Fitting an antibody Fv to the bacterial protein Pro_0144

This site on the UPF0367 protein Pro_0144 poses a problem of mixed chemistry. Its leucines lie among acidic, basic and amide side chains, so a binder has to cover nonpolar surface without leaving buried polar groups unpaired. All structures and shifts in binding described here are computational predictions, with no measurement to confirm them.

Target sequence: MYLIELALKLSPLPLSVQRKKLEDAKALYNQLKESLKKGDPRLLEISCEQVEDKKIAVLVSEVLAVQMYEKTAGAGGNRRPGFSFDE

Starting Fv: VH: QVQLVQSGAEVKKPGSSVKVSCKASGGTFSDSAISWVRQAPGQGLEYLGYIDVSVGVANYNEKFKGRVTITADKSTSTAYMELSSLRSEDTAVYYCARSPENKIYTTFGLDVWGQGTMVTVSS VL: DVVMTQSPLSLPVTLGQPASISCRSSQSDDDGVFRLFLNWFQQRPGQSPRRLIYKASNRDSGVPDRFSGSGSGTDFTLKISRVEAEDVGVYYCMQGLFFPRTFGQGTKLEIK

Predicted structure:
């Protein structure tokens, strides 16, 4: 299971969606990366494979960064491999 | 079984506008994206933009930004493309095409095409 | 915009012989996923385009198995193993990773 996280310019709370396959996670990551570089499309709707009916609609101009990583099964405790302000 | 049926041919004067309709039948409309593509006589295919029907948000090729408006009406299962400030080089067949259900984006586009609408712009 | 370059632009073929159409992209991605957004279309004379291939190599429903797609990176190929009379038309590649979607110039396949 792979997480794609979006850091927002004016919010400390990132948005995220999940993809089951690495190939699909890479596809979404690259679509987002290219959208950020060009500023197009202006608005994107993104769904989540893990949480049925989860959708996010995001203004591309308000996204600061995008990150992709694998969720580590069995990884303990307080690890947060995504965006972090403490580590 | 999924069909896209477009409105009929149009002859327009330069400076006017045209609105082409695209009615979907035999499948899901509200979970799809509808793209618009044009083809000038004897020429290749050119992408205009699309609408995500579920959220009602359109995205446009910047070449046409400001002149093209893409909309959808879920209640009639119909998408529309309006092109304003028409020029002779806008003479083309205009196609609508569907991108169904892909939760990653409209990544696997244009699996069903309308029959095309000829728009002729002449003085 | 990403430029898709097809070759040849005109392809006369003898019935029953193979045909091969090349499509090259001006850009790709670092993760090897561009191919997932690579499509091929057929436009028979007087008809709308029809999708043949999606994800670079997957045939659409109802497409004869004489059509095959391959490629990765920036270089893609559509092959017809044995050309039939109904294959006459113009063939387009299209990429969908980079917005806007862009098409190749088209390859006109004709029977000699």
């Amino acid at each position: 299971m792979y997480l794609i996280e979006l850091a927002l310019k004016l919010s400390p709370l990132p948005l995220s969606v999940q993809r089951k396959k690495l190939e699909d996670a890479k596809a979404l990551y690259n679509q987002l990366k290219e959208s950020l570089k060009k500023g197009d499309p202006r608005l994107l709707e993104i769904s989540c494979e893990q949480v049925e009916d989860k959708k996010i609609a995001v203004l591309v101009s308000e996204v600061l960064a995008v990150q992709m990583y694998e969720k580590t099964a069995g990884a303990g405790g307080n690890r947060r491999p995504g965006f972090s302000f403490d580590e | 079984q999924v069909q896209l049926v477009q409105s009929g041919a149009e002859v327009k004067k330069p400076g006017s506008s045209v609105k082409v309709s695209c009615k979907a039948s035999g499948g899901t409309f509200s979970d799809s994206a509808i793209s618009w593509v044009r083809q000038a006589p004897g020429q290749g295919l050119e992408y205009l933009g699309y609408i995500d029907v579920s959220v009602g948000v359109a995205n446009y090729n910047e070449k046409f930004k400001g002149r093209v408006t893409i909309t959808a009406d879920k209640s009639t299962s119909t998408a529309y493309m309006e092109l304003s400030s028409l020029r002779s080089e806008d003479t083309a067949v205009y196609y609508c095409a569907r991108s169904p259900e892909n939760k990653i984006y409209t990544t696997f586009g244009l699996d069903v095409w309308g029959q095309g609408t000829m728009v002729t712009v002449s003085s | 915009d990403v430029v898709m370059t097809q070759s040849p632009l005109s392809l006369p073929v003898t019935l029953g012989q193979p045909a091969s159409i090349s499509c090259r992209s001006s850009q790709s991605d670092d993760d090897g996923v561009f191919r997932l957004f690579l499509n091929w279309f057929q436009q028979r004379p007087g008809q709308s385009p029809r999708r043949l291939i999606y994800k670079a190599s997957n045939r659409d429903s109802g497409v004869p198995d004489r059509f095959s797609g391959s490629g990765s990176g920036t270089d893609f190929t559509l092959k017809i193993s044995r050309v039939e009379a109904e294959d006459v038309g113009v063939y387009y590649c299209m990429q969908g990773l980079f917005f806007p979607r862009t098409f190749g110039q088209g390859t006109k396949l004709e029977i000699k």

Numbering is sequential along each chain and follows no antibody scheme. At the start, the heavy chain meets target strand residues such as L43 and E45 and reaches helical L28 and Q31. The light chain follows the target's helical face from E23 to K38. Each mutant is compared with the parent, meaning the best design so far.

1. Q: What follows from heavy-chain Y105L with light-chain L97F? A: The ranking is about level, and the parent stays. In CDR-H3, leucine keeps the tyrosine's contact with target L28 but trades Q31 for L44. In CDR-L3, phenylalanine lies against target N30 and Q31 just as leucine does, so overall packing appears comparable.

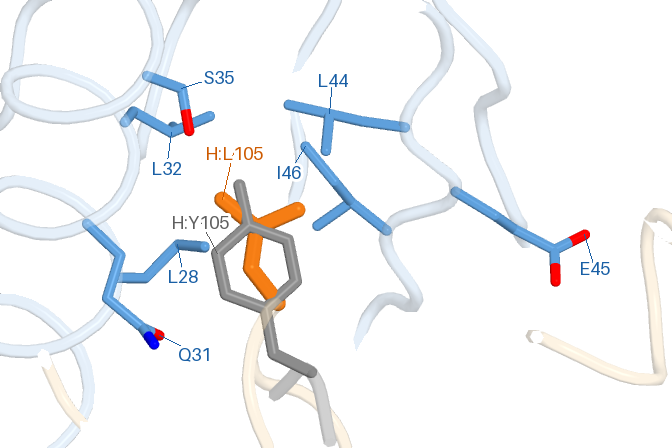
Heavy-chain Y105L near target L28, Q31 and L44, with the old side chain gray, the new one orange and target residues blue. Only one of the repeated predictions is pictured each time, with dashes for its possible hydrogen bonds; some don't hold up in repeat predictions, and the text doesn't count them.

2. Q: How do light-chain D29N and L36I fare? A: They bring a large predicted loss. In the parent's CDR-L1, the aspartate grazes target N30 and the leucine rests on target E23. The mutant cannot be placed reliably, so contacts do not explain why such conservative changes cost so much.

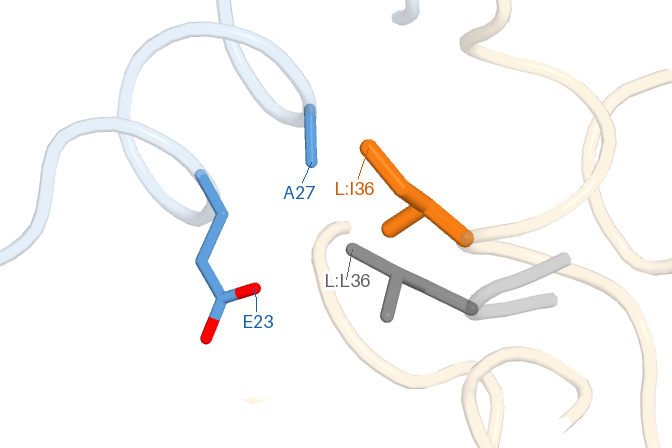
Light-chain L36I beside target E23 and A27.

3. Q: What do heavy-chain V55L and Y105I do? A: The modelled interface improves, and this mutant becomes the parent. The CDR-H2 leucine reaches target L43 and L44 as well as the valine's partner, E45. Isoleucine retains contact with target L28 and Q31 and adds a backbone hydrogen bond to Q31. Heavy-chain D52 also escapes the like charge of target E45, although heavy-chain S54 loses its hydrogen bond there. Broader packing and less repulsion may both contribute.

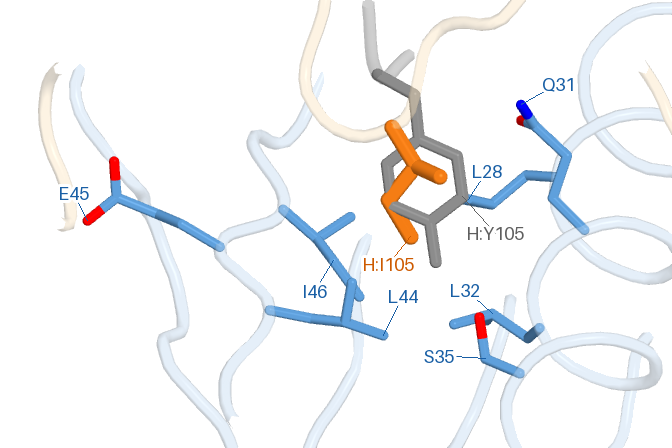
Heavy-chain Y105I among target L28, Q31, L44 and I46.

4. Q: Where do heavy-chain Y50L and T107V rank? A: Far worse than the parent, with no dependable bound arrangement. The original tyrosine only brushes target P41, and the threonine has no lasting target contact. Both changes remove a hydroxyl and might disturb the antibody's own loops, but the contacts give no clear reason.

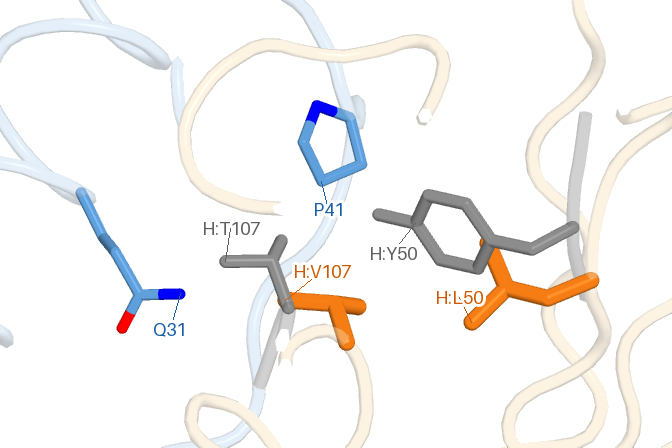
Heavy-chain T107V and Y50L with target Q31 and P41.

5. Q: What comes of heavy-chain T106H with light-chain F98H? A: The pair is predicted to diminish binding. Heavy-chain position 106 skims target Q31 either way. The light-chain histidine keeps the phenylalanine's contact with target E34 and adds a hydrogen bond, but heavy-chain I105 and light-chain L97 lose packing against target Q31, which may outweigh it.

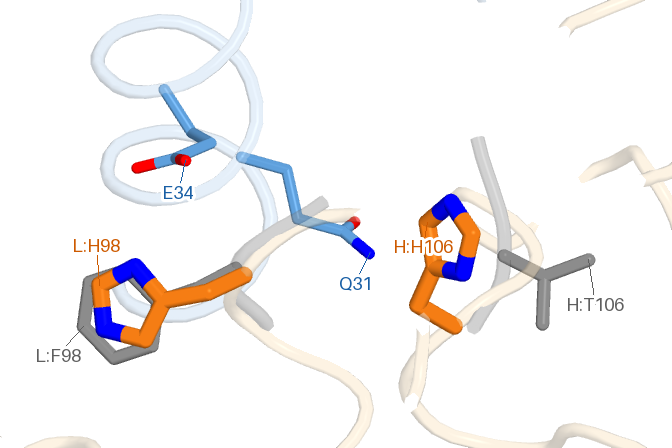
Light-chain F98H and heavy-chain T106H with target E34 and Q31.

6. Q: How do light-chain F98A and F99S compare with the parent? A: They give a predicted gain, and both are carried forward. Alanine still touches target E34, and serine preserves the backbone hydrogen bond to target K38. Heavy-chain K103 and I104 gain backbone hydrogen bonds to target S47 and R19, respectively. Removing two rings from CDR-L3 perhaps lets the whole Fv settle differently.

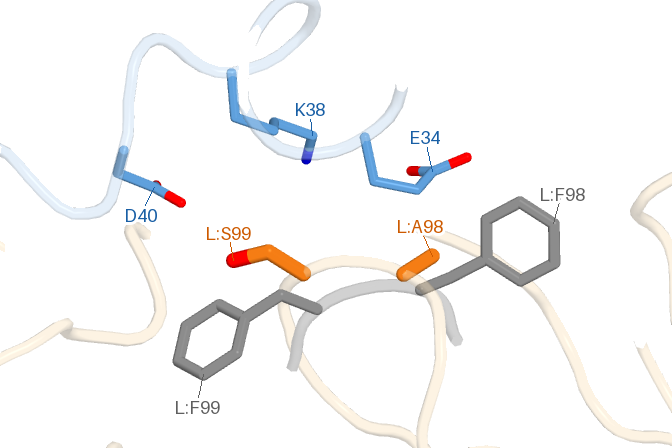
Light-chain F98A and F99S beside target E34, K38 and D40.

7. Q: What is the effect of light-chain D31Q and V33Y? A: This mutant is expected to be a much weaker binder. The parent's aspartate hydrogen-bonds to target N30, while its valine nestles against target K26, A27 and N30. Larger side chains may crowd this helix, though the mutant's placement is too uncertain to tell.

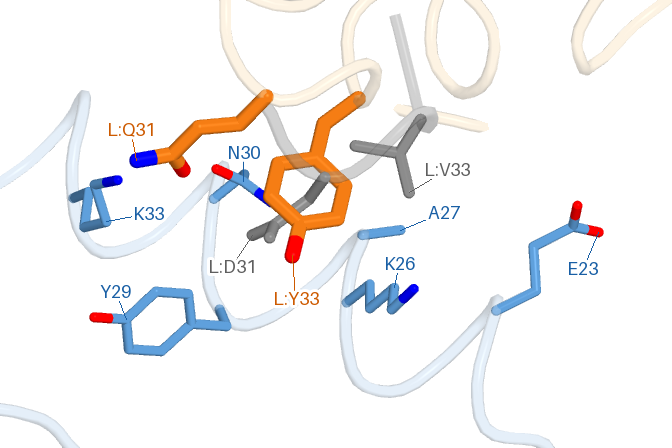
Light-chain D31Q and V33Y facing target K26, A27 and N30.

8. Q: What about heavy-chain V57W with light-chain L97V? A: The ranking is far worse, and no trustworthy pose emerges. In the parent, heavy-chain V57 sits on target L43, and light-chain L97 spans target N30, Q31 and E34. Tryptophan could be too bulky, valine too short, or both.

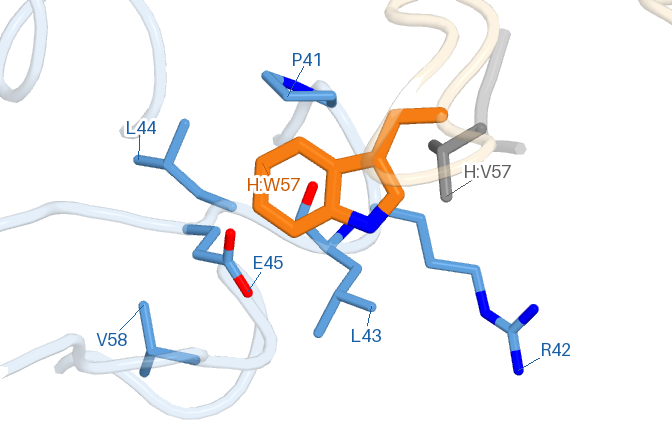
Heavy-chain V57W, overlaid on the parent's pose, near target P41, R42 and L43.

9. Q: How do heavy-chain T106A and light-chain A98R perform? A: The modelled interface deteriorates sharply. Arginine adds a salt bridge to target E34, which alanine simply touches. However, heavy-chain position 106 loses its backbone hydrogen bond to target Q31, and light-chain Q27 loses its hydrogen bond to target E34. The new ion pair may come at the expense of existing bonds.

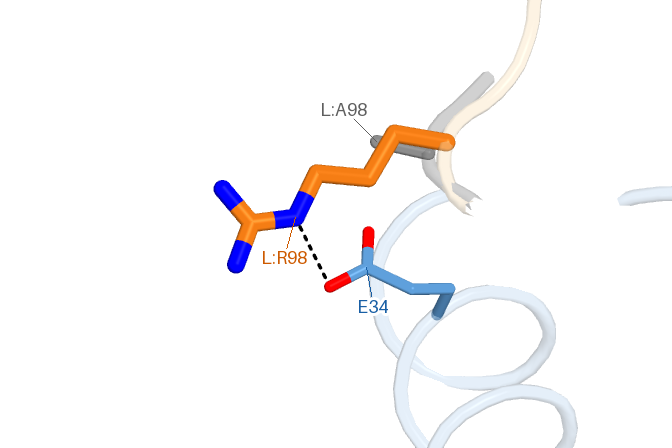
Light-chain A98R next to target E34.

10. Q: What results from heavy-chain I105T with light-chain V33K? A: A large loss is predicted, and the binding geometry is unresolved. Both original side chains contact target A27, and the valine also meets target K26 and N30. Threonine offers less nonpolar surface, while lysine could be repelled by target K26, so either may be responsible.

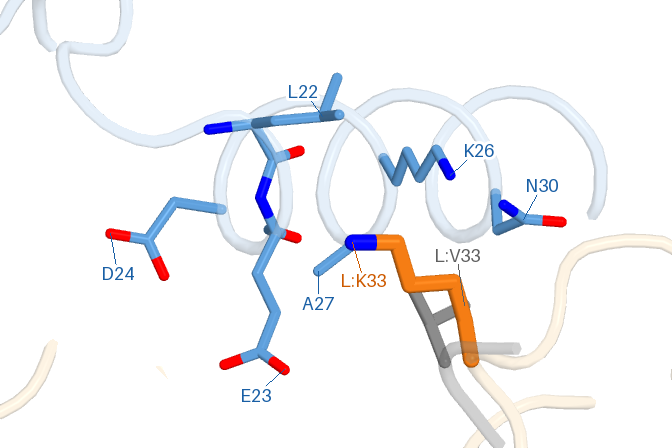
Light-chain V33K, overlaid on the parent's pose, near target K26, A27 and N30.

11. Q: Where does heavy-chain L55Y with light-chain A98K stand? A: It ranks far worse. Tyrosine hydrogen-bonds to target E45 but gives up the leucine's contact with L44. Lysine forms a salt bridge with target E34 yet approaches the positive target K37. The pose shifts and heavy-chain I104 loses contacts, suggesting that the larger residues are hard to accommodate.

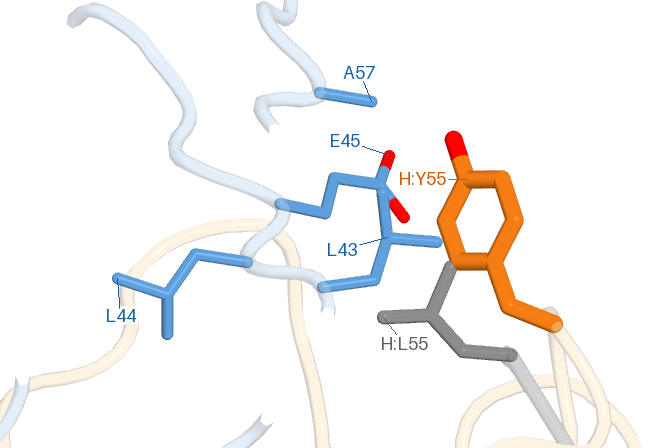
Heavy-chain L55Y against target L43, L44 and E45.

12. Q: What happens with light-chain D31L and R35N? A: They are predicted to diminish binding greatly. Leucine lies against target K26, Y29 and N30 but cannot reproduce the aspartate's hydrogen bond to N30. Asparagine forfeits the arginine's salt bridge to target E23. Extra nonpolar contact apparently fails to replace these polar pairings.

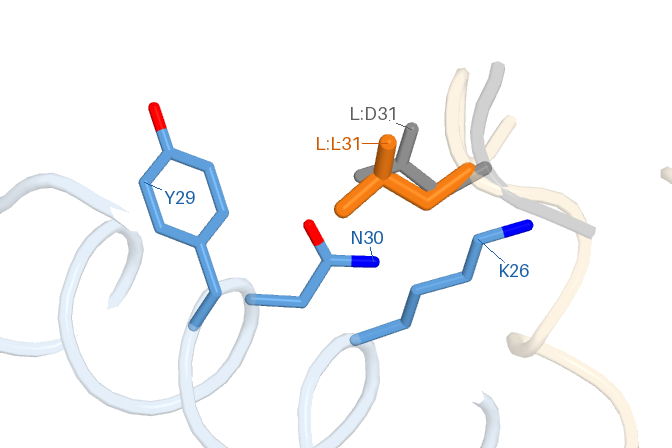
Light-chain D31L beside target K26, Y29 and N30.

13. Q: How do heavy-chain L55T and I104G fare? A: They are predicted to boost binding, giving a new parent. Threonine holds target L43 and E45 but releases L44. Glycine gives up the isoleucine's contacts with target R19, D24 and E49 and only grazes E45 and I46. These losses do not explain the gain, but heavy-chain Y50 now packs and hydrogen-bonds with target D40, so the smaller residues may permit a useful readjustment.

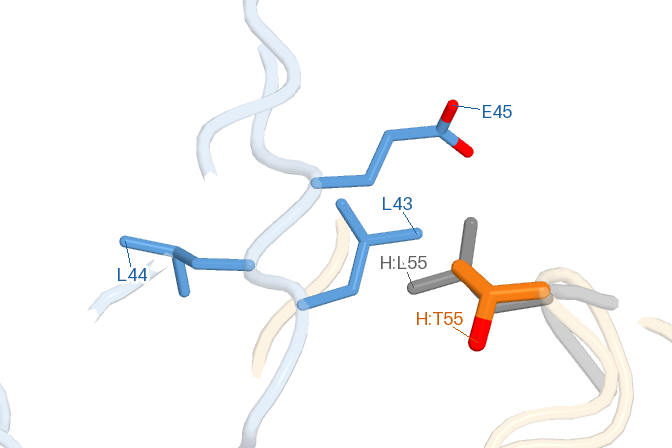
Heavy-chain L55T against target L43, L44 and E45.

14. Q: What do light-chain A98T and S99Y do? A: The result is a large predicted loss. Threonine adds a hydrogen bond to target E34. Tyrosine keeps the backbone bond to target K38 and reaches P41, but lacks the serine's hydrogen bond to D40. Heavy-chain Y50 also parts from target D40, so disruption around that carboxylate is a plausible cause.

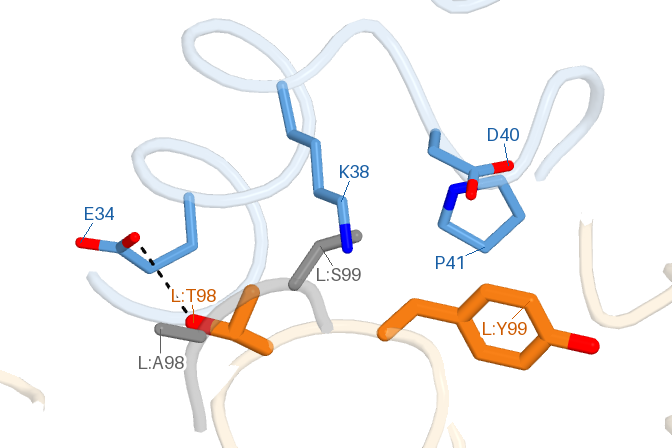
Light-chain A98T and S99Y with target E34, K38, D40 and P41.

15. Q: What follows from heavy-chain T107D with light-chain S99F? A: A weaker binder is expected. Aspartate loses the threonine's faint contact with target Q31. Phenylalanine retains the backbone bond to target K38, but both it and heavy-chain Y50 lose contact with target D40. Although other hydrogen bonds appear, this again suggests that serine suits the spot better than a ring.

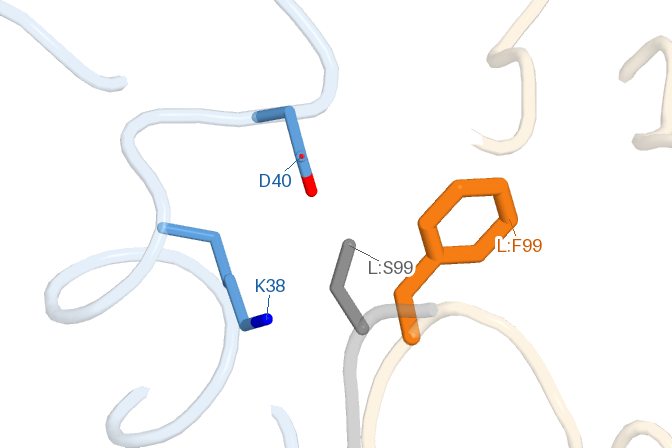
Light-chain S99F beside target K38 and D40.

16. Q: How do heavy-chain Y50N and light-chain L36K rank? A: Far worse, without a reliable model of the complex. Asparagine may be too short to reach target D40 as tyrosine does. Lysine might seem a partner for target E23, but it replaces a leucine already packed against that residue. The two effects cannot be separated.

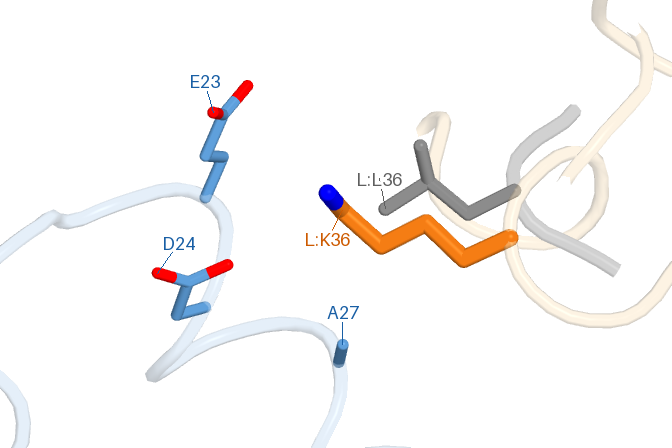
Light-chain L36K near target E23, D24 and A27.

The best design overall is mutant 13, which ranks far better than the start and has a confidently predicted interface. Relative to the start, it carries heavy-chain V55T, I104G and Y105I and light-chain F98A and F99S.

Final Fv: VH: QVQLVQSGAEVKKPGSSVKVSCKASGGTFSDSAISWVRQAPGQGLEYLGYIDVSTGVANYNEKFKGRVTITADKSTSTAYMELSSLRSEDTAVYYCARSPENKGITTFGLDVWGQGTMVTVSS VL: DVVMTQSPLSLPVTLGQPASISCRSSQSDDDGVFRLFLNWFQQRPGQSPRRLIYKASNRDSGVPDRFSGSGSGTDFTLKISRVEAEDVGVYYCMQGLASPRTFGQGTKLEIK

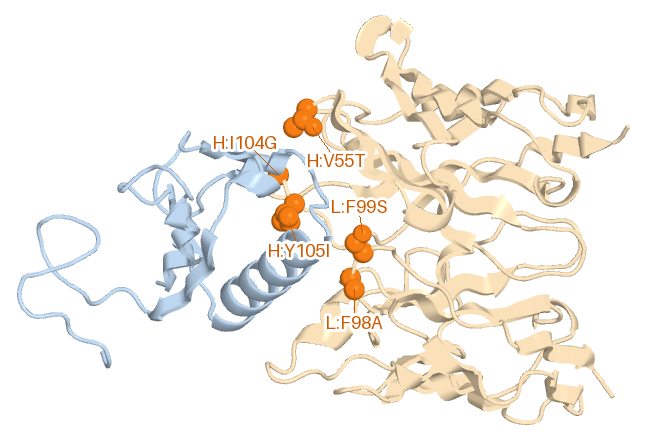
The whole final complex, with the target pale blue, the binder pale orange and side chains that differ from the start as orange spheres.

Because every mutant pairs two changes, the preferences of single positions remain inferences. Along the target's helical face, the predictions favor aliphatic packing from heavy-chain I105 and light-chain V33, L36 and L97, joined by the ring of light-chain F37. They also favor keeping polar partners: light-chain D31 for target N30, and light-chain R35 for target E23. Target D40 is best served by hydroxyl-bearing heavy-chain Y50 and light-chain S99, alongside a salt bridge from light-chain R101. Near the target's strand, the favored residues are modest in size, namely heavy-chain T55, V57 and G104.

The predictions argue against large rings at heavy-chain 55 and 57 or light-chain 33 and 99, and against lysine in place of the CDR-L1 packing residues. At light-chain 98 they favor alanine, since every mutant that adds a hydrogen bond or salt bridge from there to target E34 ranks worse and loses contacts elsewhere.